Our target is the small subunit of exodeoxyribonuclease 7 from Eubacteriales, part of an enzyme that degrades single-stranded DNA. The site is a long helical surface, with nonpolar side chains flanked by charged ones.

Here is the target sequence: MKKNSDKEAFTFDKGIERLEQIINDLDQNNVQLEQSLDLFGEGVKLIKQCNGLLDSAEAKVKVLLENSKGELVVTDQD

We start from this 79-residue minibinder: QEKNEEASEKFESLLEKIEEAASQGNSEEVFELLEKLIELIKSGKLPKEDIKAAFPILSKVFKKAVKEMKKKKKKILSQ

Structure prediction before any mutation:
Amino acid sequence: MKKNSDKEAFTFDKGIERLEQIINDLDQNNVQLEQSLDLFGEGVKLIKQCNGLLDSAEAKVKVLLENSKGELVVTDQD
Amino acid sequence: QEKNEEASEKFESLLEKIEEAASQGNSEEVFELLEKLIELIKSGKLPKEDIKAAFPILSKVFKKAVKEMKKKKKKILSQ
């Protein structure tokens, strides 16, 4: 199904779509054990990547909101 | 054989902890436990039947993670 030859980078939405596909494959119960383990490992990686993107986006939004208020500057926050 | 029984008990305990951490939205704990689960599976101590029985549980964990990440994205975009 992934036949786009364009050079799109990984995005949160694409990571979610792939995770949903992995979930469906794991639910099918007809996937062989080795393939299921590969899908599981990929799913864990995708969850980490997507959470990382969310954390980065949340941090950037917080900094922008603090700067627009002009009262507090978020200096070095996790 | 006794070692396999002990490994199976750890596996089941990890799955329970993973489900609990996922329901609480503790993403870091979920990742740590999932890594431990992968290492246990790769150790070769688990019966294939135990590993296969875990996939519906893991699928539920992934579904919950997806749902929570989508909710968080909407929250960030609405700020």
């Amino acid at each position: 199904m992934k036949k786009n030859s364009d050079k799109e980078a990984f995005t949160f939405d694409k990571g979610i779509e792939r995770l949903e596909q992995i979930i469906n494959d794991l639910d099918q119960n007809n996937v062989q054990l080795e393939q299921s383990l590969d899908l599981f490992g990929e799913g864990v990686k995708l969850i980490k990547q997507c959470n990382g993107l969310l954390d980065s986006a949340e941090a950037k939004v917080k900094v922008l909101l603090e700067n627009s208020k002009g009262e507090l500057v978020v200096t070095d926050q996790d | 054989q006794e070692k396999n029984e002990e490994a199976s008990e750890k596996f089941e305990s990890l799955l329970e902890k993973i489900e609990e951490a996922a329901s609480q939205g503790n993403s870091e704990e979920v990742f740590e436990l999932l890594e431990k689960l992968i290492e246990l599976i790769k150790s070769g101590k688990l019966p294939k039947e135990d590993i296969k029985a875990a996939f519906p549980i893991l699928s539920k964990v992934f579904k919950k993670a997806v749902k929570e990440m989508k909710k968080k994205k909407k929250k960030i975009l609405s700020q």

The binder meets the target through its second and third helices. Every structure and binding effect here is computed, and none is measured. Each variant is made from the best design so far, which we call the baseline, and substitutions always refer to the binder.

We begin with L37I, and predicted engagement of the target intensifies. In the second helix, the new isoleucine touches target Phe40, just as the leucine does. Binder Phe55 now reaches Phe40 too, and binder Ile76 reaches target Val61, while binder Phe31 loses target Lys48. The branched side chain may let its neighbours settle better. L37I joins the baseline.

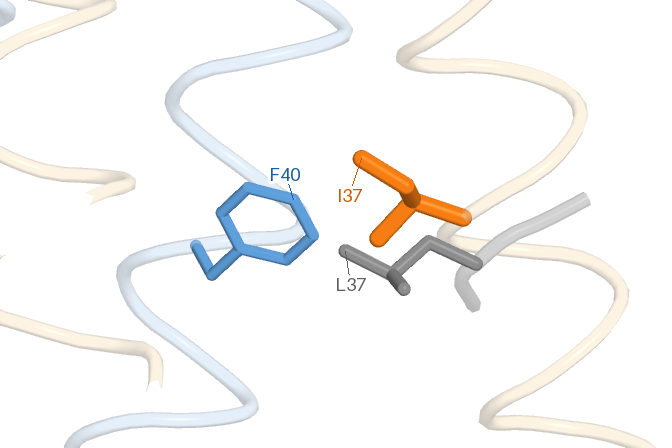
L37I beside target Phe40, with the old side chain gray, the new one orange and target residues blue. Each close-up shows one of several predicted models, with close polar atoms joined by dashes; the text counts only contacts that most of the models share.

F55W/K72A leaves the binder's predicted hold looser. In the third helix, tryptophan keeps phenylalanine's partners, target Leu26, Leu33, Ser36, Leu37 and Phe40. Alanine, however, gives up lysine's salt bridges to target Asp55 and Glu58 and only grazes Leu54. Lost charge pairing is a plausible cause, though the larger ring could contribute. We keep the baseline.

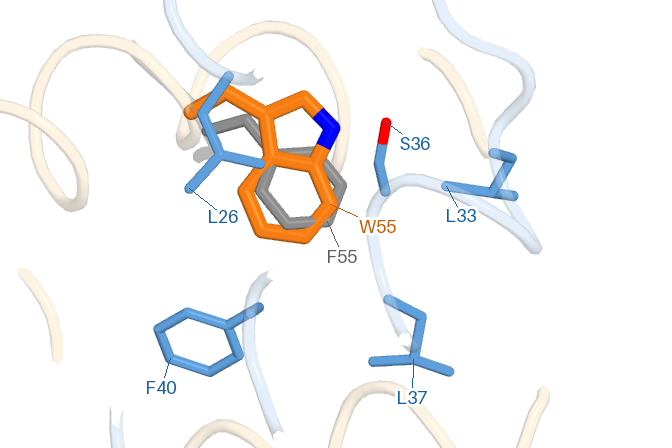
F55W with target Leu26, Leu33, Ser36, Leu37 and Phe40.

For I41T/F55L, the prediction is essentially no change in affinity. Threonine, in the second helix, preserves isoleucine's contact with target Leu37. Leucine at binder position 55 retains only target Ser36 from the ring's broad footprint. The contacts do not explain why that costs so little, and neither substitution is adopted.

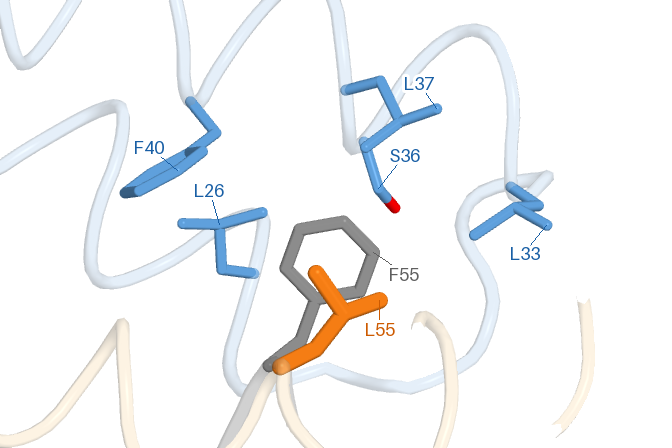
F55L with target Leu26, Leu33, Ser36, Leu37 and Phe40.

With E35A/M69Y, modelled engagement stays about the same. Alanine removes the salt bridge from the second helix to target Lys48. In the third helix, tyrosine keeps methionine's contacts with target Phe12, Ile47, Cys50, Asn51 and Leu54, and adds Ile16. The substitutions may offset each other, or each may matter little. The baseline stands.

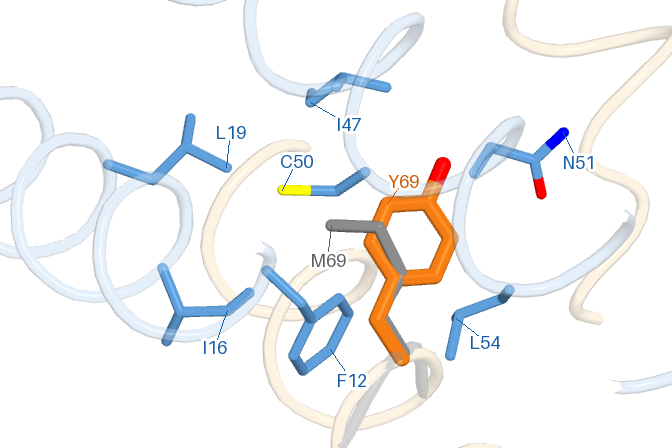
M69Y among target Phe12, Ile16, Leu19, Ile47, Cys50, Asn51 and Leu54.

S59F/I76L loosens the computed hold. Midway along the third helix, phenylalanine trades serine's hydrogen bond to target Asp27 for packing against Ile23, Leu26, Asp27 and Phe40. Near the helix's end, leucine gains target Ala57 and keeps Glu58, but loses Leu54 and Val61. Binder Leu34 and Ile37 also leave target Phe40, so the new ring may be crowding the interface. Either substitution could be responsible, and we drop both.

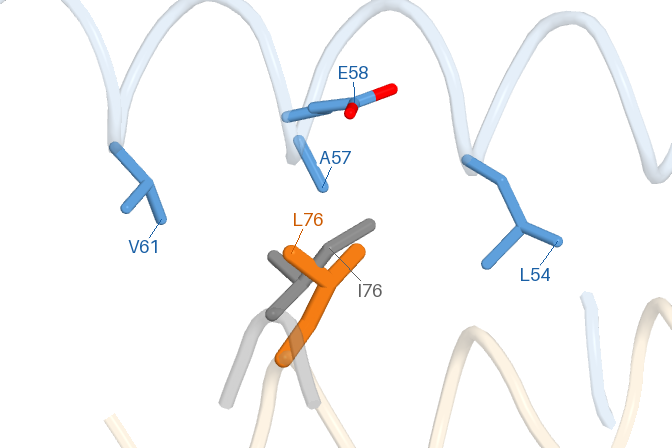
I76L with target Leu54, Ala57, Glu58 and Val61.

For K63I/I76Y, we get a predicted loss of affinity. Isoleucine at 63, in the third helix, still touches target Ile23 but cannot form lysine's salt bridge to Asp27. Tyrosine at 76 lies against target Ala57, Glu58 and Val61, without the original Leu54 contact. Nearby, binder Lys72 loses target Asp55 and binder Lys73 loses Leu54, suggesting that the ring unsettles this end. The pair is set aside.

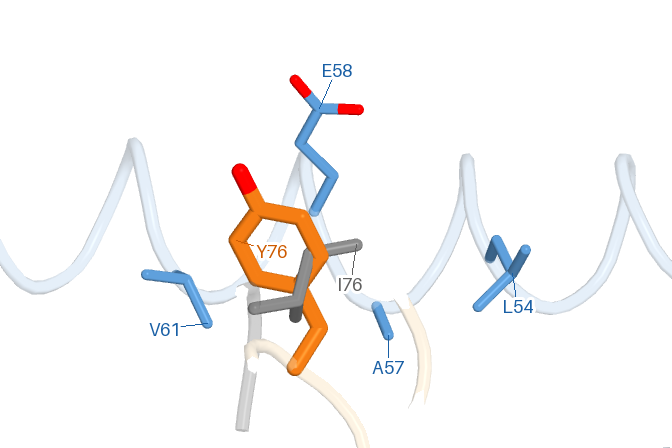
I76Y with target Leu54, Ala57, Glu58 and Val61.

Under M69L, predicted engagement remains much as it is. Leucine fills most of methionine's place, exchanging target Leu54 for Ile16. Binder Lys72 gains a hydrogen bond to target Asn51, while binder Ile76 loses Val61. This largely nonpolar patch seems to accept different hydrophobic shapes, and the baseline keeps methionine.

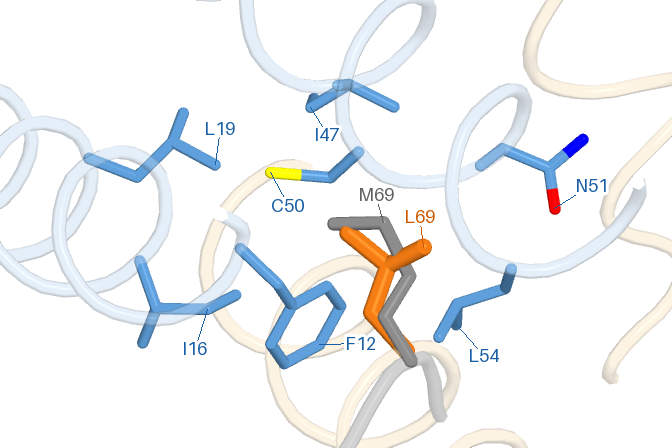
M69L among target Phe12, Ile16, Leu19, Ile47, Cys50, Asn51 and Leu54.

I41K/K48R leaves the modelled hold far looser. Lysine at 41 still touches target Leu37 and even adds a salt bridge to Asp38, while arginine at binder position 48, in the third helix, keeps target Leu33. But binder Leu34 and Ile37 lose target Phe40, and binder Phe55 loses target Leu37. A charge at the edge of this hydrophobic cluster may disturb more than the bridge repays. We discard the pair.

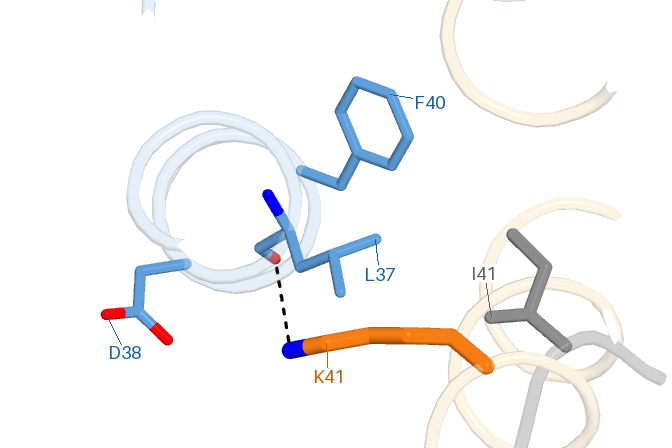
I41K with target Leu37, Asp38 and Phe40.

For E35R, the predicted result is lower affinity. Glutamate pairs with target Lys48, whereas arginine finds no lasting partner. Alanine also removes that bridge, without an overall penalty when accompanied by M69Y, so the trouble may be repulsion between like charges. Glutamate stays.

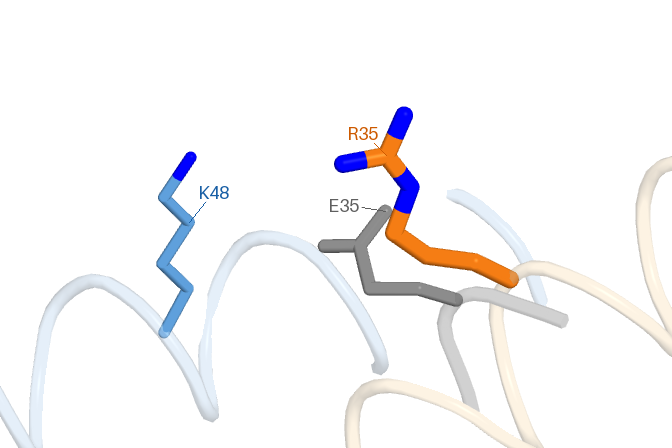
E35R near target Lys48.

With K70V, computed engagement is about unchanged. This third-helix position exchanges a salt bridge to target Glu20 for nonpolar contact with Ile16, and binder Ile76 loses target Val61. Exposed salt bridges compete with water, so a little packing may be a fair trade. We stay with lysine.

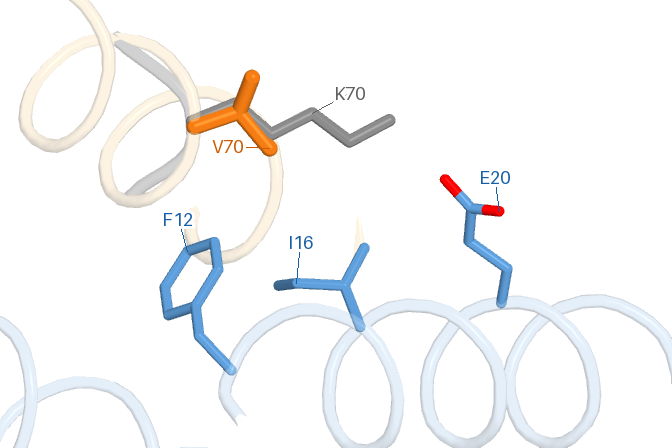
K70V with target Phe12, Ile16 and Glu20.

K52L leaves the predicted hold roughly as it is. Early in the third helix, leucine rests against target Leu33, which lysine already does, presumably through its hydrocarbon stem. Binder Phe55 loses that same Leu33, and binder Ile76 loses target Val61. Extra hydrophobicity brings no new partner, and the substitution is not kept.

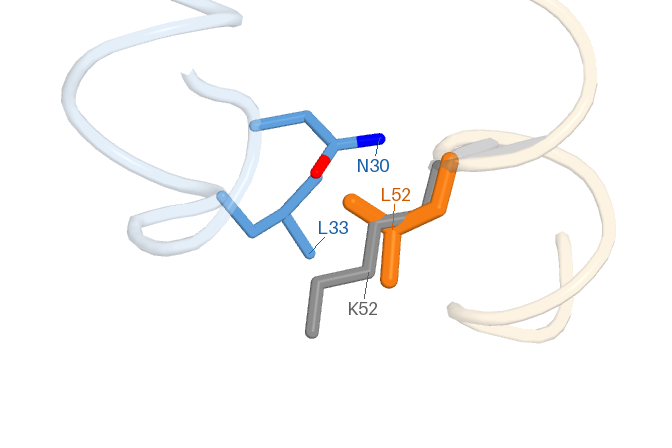
K52L near target Asn30 and Leu33.

For K63I/K72H, we see no real change in predicted affinity. Isoleucine again keeps target Ile23 and gives up the Asp27 bridge. Histidine retains target Leu54, with a hydrogen bond to Glu58 replacing the bridges to Asp55 and Glu58. That remaining grip may distinguish it from alanine. Tolerance of K63I here also points toward tyrosine as the likelier problem in K63I/I76Y. The baseline is unchanged.

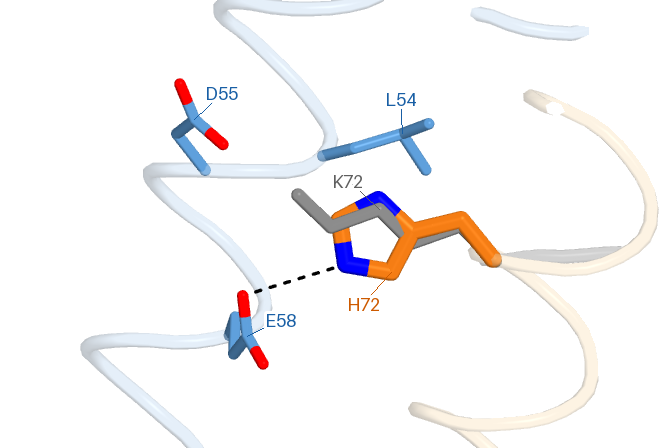
K72H with target Leu54, Asp55 and Glu58.

With F55P/M69L, modelled engagement wanes. Proline retains only target Phe40 from phenylalanine's partners, and binder Leu34 and Ile37 lose that residue. Leucine at 69 again swaps target Leu54 for Ile16. Since M69L alone is about neutral, proline is the likely cause. Leucine at 55 also sheds contacts, yet its variant holds level, so proline's tendency to distort a helix may be the difference. We keep neither substitution.

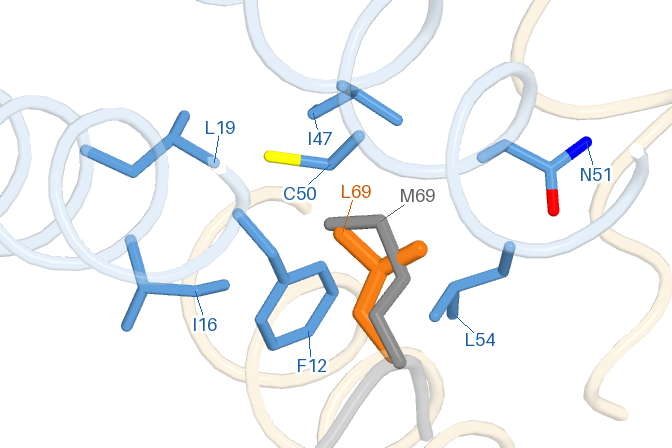
M69L, from the F55P/M69L variant, among target Phe12, Ile16, Ile47, Cys50, Asn51 and Leu54.

K48R/S59N leaves the computed hold about level. Arginine keeps target Leu33. Asparagine preserves serine's hydrogen bond to target Asp27, adds one to the backbone of Ile23, and touches Ile23 and Leu26. Binder Phe55 and Phe62 lose Leu26, perhaps cancelling the benefit. With K48R tolerated here, lysine at 41 becomes the stronger suspect in I41K/K48R. The baseline carries on.

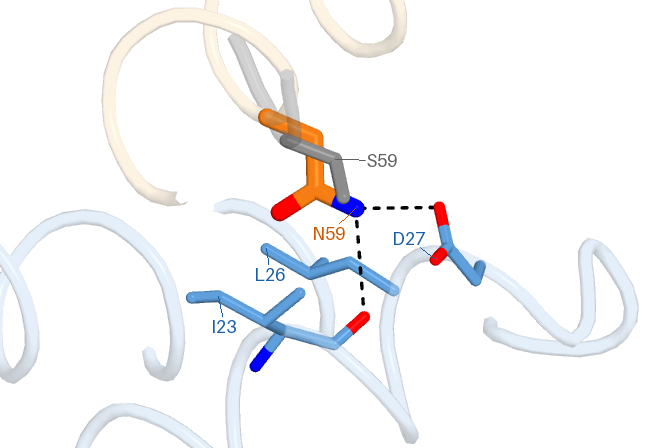
S59N with target Ile23, Leu26 and Asp27.

For F62M, the prediction is little change in affinity. At the centre of the third helix, methionine keeps target Ile23, Phe40, Gly43 and Ile47, but lacks the ring's contacts with Ile22, Leu26 and Val44. A flexible hydrophobic chain apparently fills enough of this hollow. Phenylalanine remains.

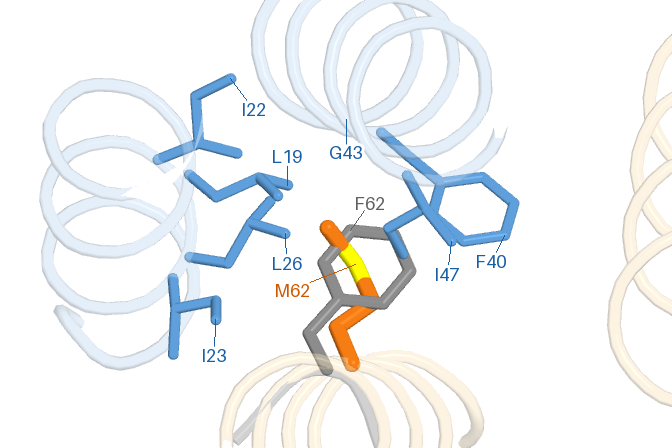
F62M among target Leu19, Ile22, Ile23, Leu26, Phe40, Gly43 and Ile47.

With L40V/M69L, predicted engagement again stays close to the baseline. Binder position 40, in the second helix, makes no persistent target contact as leucine or valine. Leucine at 69 repeats its exchange of target Leu54 for Ile16. The result resembles M69L alone, so valine seems to matter little, and we adopt neither.

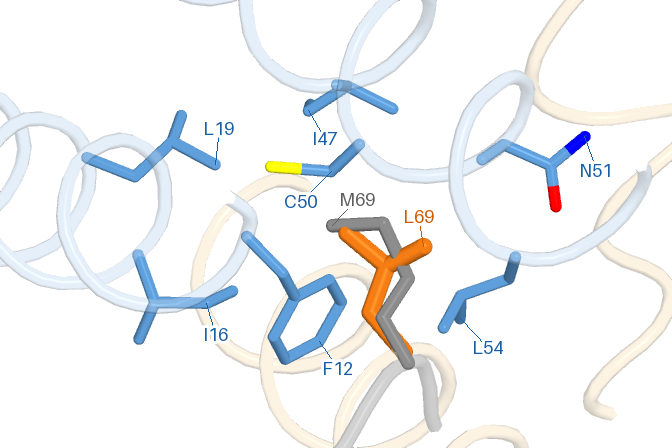
M69L, from the L40V/M69L variant, among target Phe12, Ile16, Ile47, Cys50, Asn51 and Leu54.

F31I/K72R tightens the predicted hold. In the second helix, isoleucine keeps phenylalanine's contacts with target Ile47 and Asn51 and adds Lys48. Arginine preserves lysine's contact with target Leu54 and its bridges to Asp55 and Glu58. Binder Met69 gains target Ile16, while binder Ile76 loses Val61. Isoleucine may fit more snugly, and arginine's broad charged group may suit the acids, but we cannot divide the credit. Both enter the baseline.

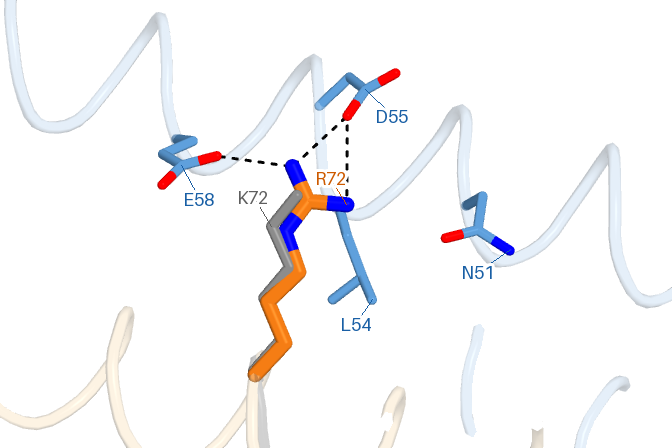
K72R with target Asn51, Leu54, Asp55 and Glu58.

The best design overall therefore carries F31I/L37I/K72R. It is predicted to bind far better than the starting design, with a confidently modelled interface.

Here is its sequence: QEKNEEASEKFESLLEKIEEAASQGNSEEVIELLEKIIELIKSGKLPKEDIKAAFPILSKVFKKAVKEMKKRKKKILSQ

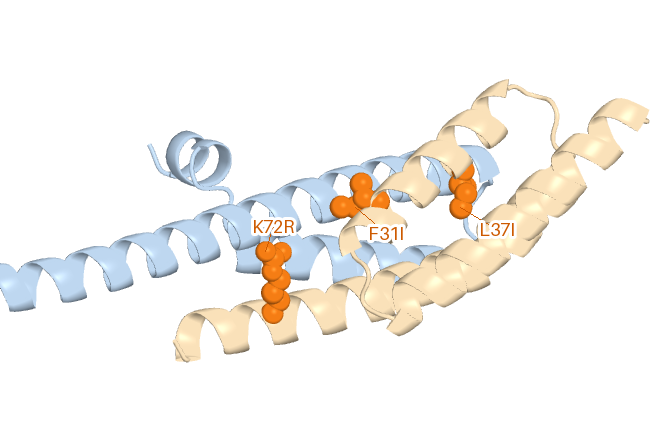
The whole final complex, with the target pale blue, the binder pale orange and side chains that differ from the start as orange spheres.

So what does this target want? The predictions favor continuous hydrophobic cover. Binder Leu34, Ile37, Ile38, Phe55, Leu58 and Phe62 surround target Phe40, with isoleucine preferred over leucine at 37. Binder Val66 and Met69 extend that cover toward target Ile16 and Leu54. Methionine can serve at 62 and leucine at 69, without predicted gain. Isoleucine is the favored choice at 76 and, together with Arg72, at 31.

Along the edges, the predictions favor a positive side chain at binder position 72, facing target Asp55 and Glu58, though histidine is tolerated alongside K63I. They also favor keeping glutamate at 35 opposite target Lys48 and a small hydrogen-bonding residue at 59 opposite target Asp27. The salt bridges from binder Lys63 and Lys70 appear replaceable.

They argue against arginine at binder position 35 and, less certainly because these come in pairs, against lysine at 41, proline at 55, phenylalanine at 59, alanine at 72, and leucine or tyrosine at 76. Above all, they discourage gaining a new contact at the expense of the second helix's packing around target Phe40.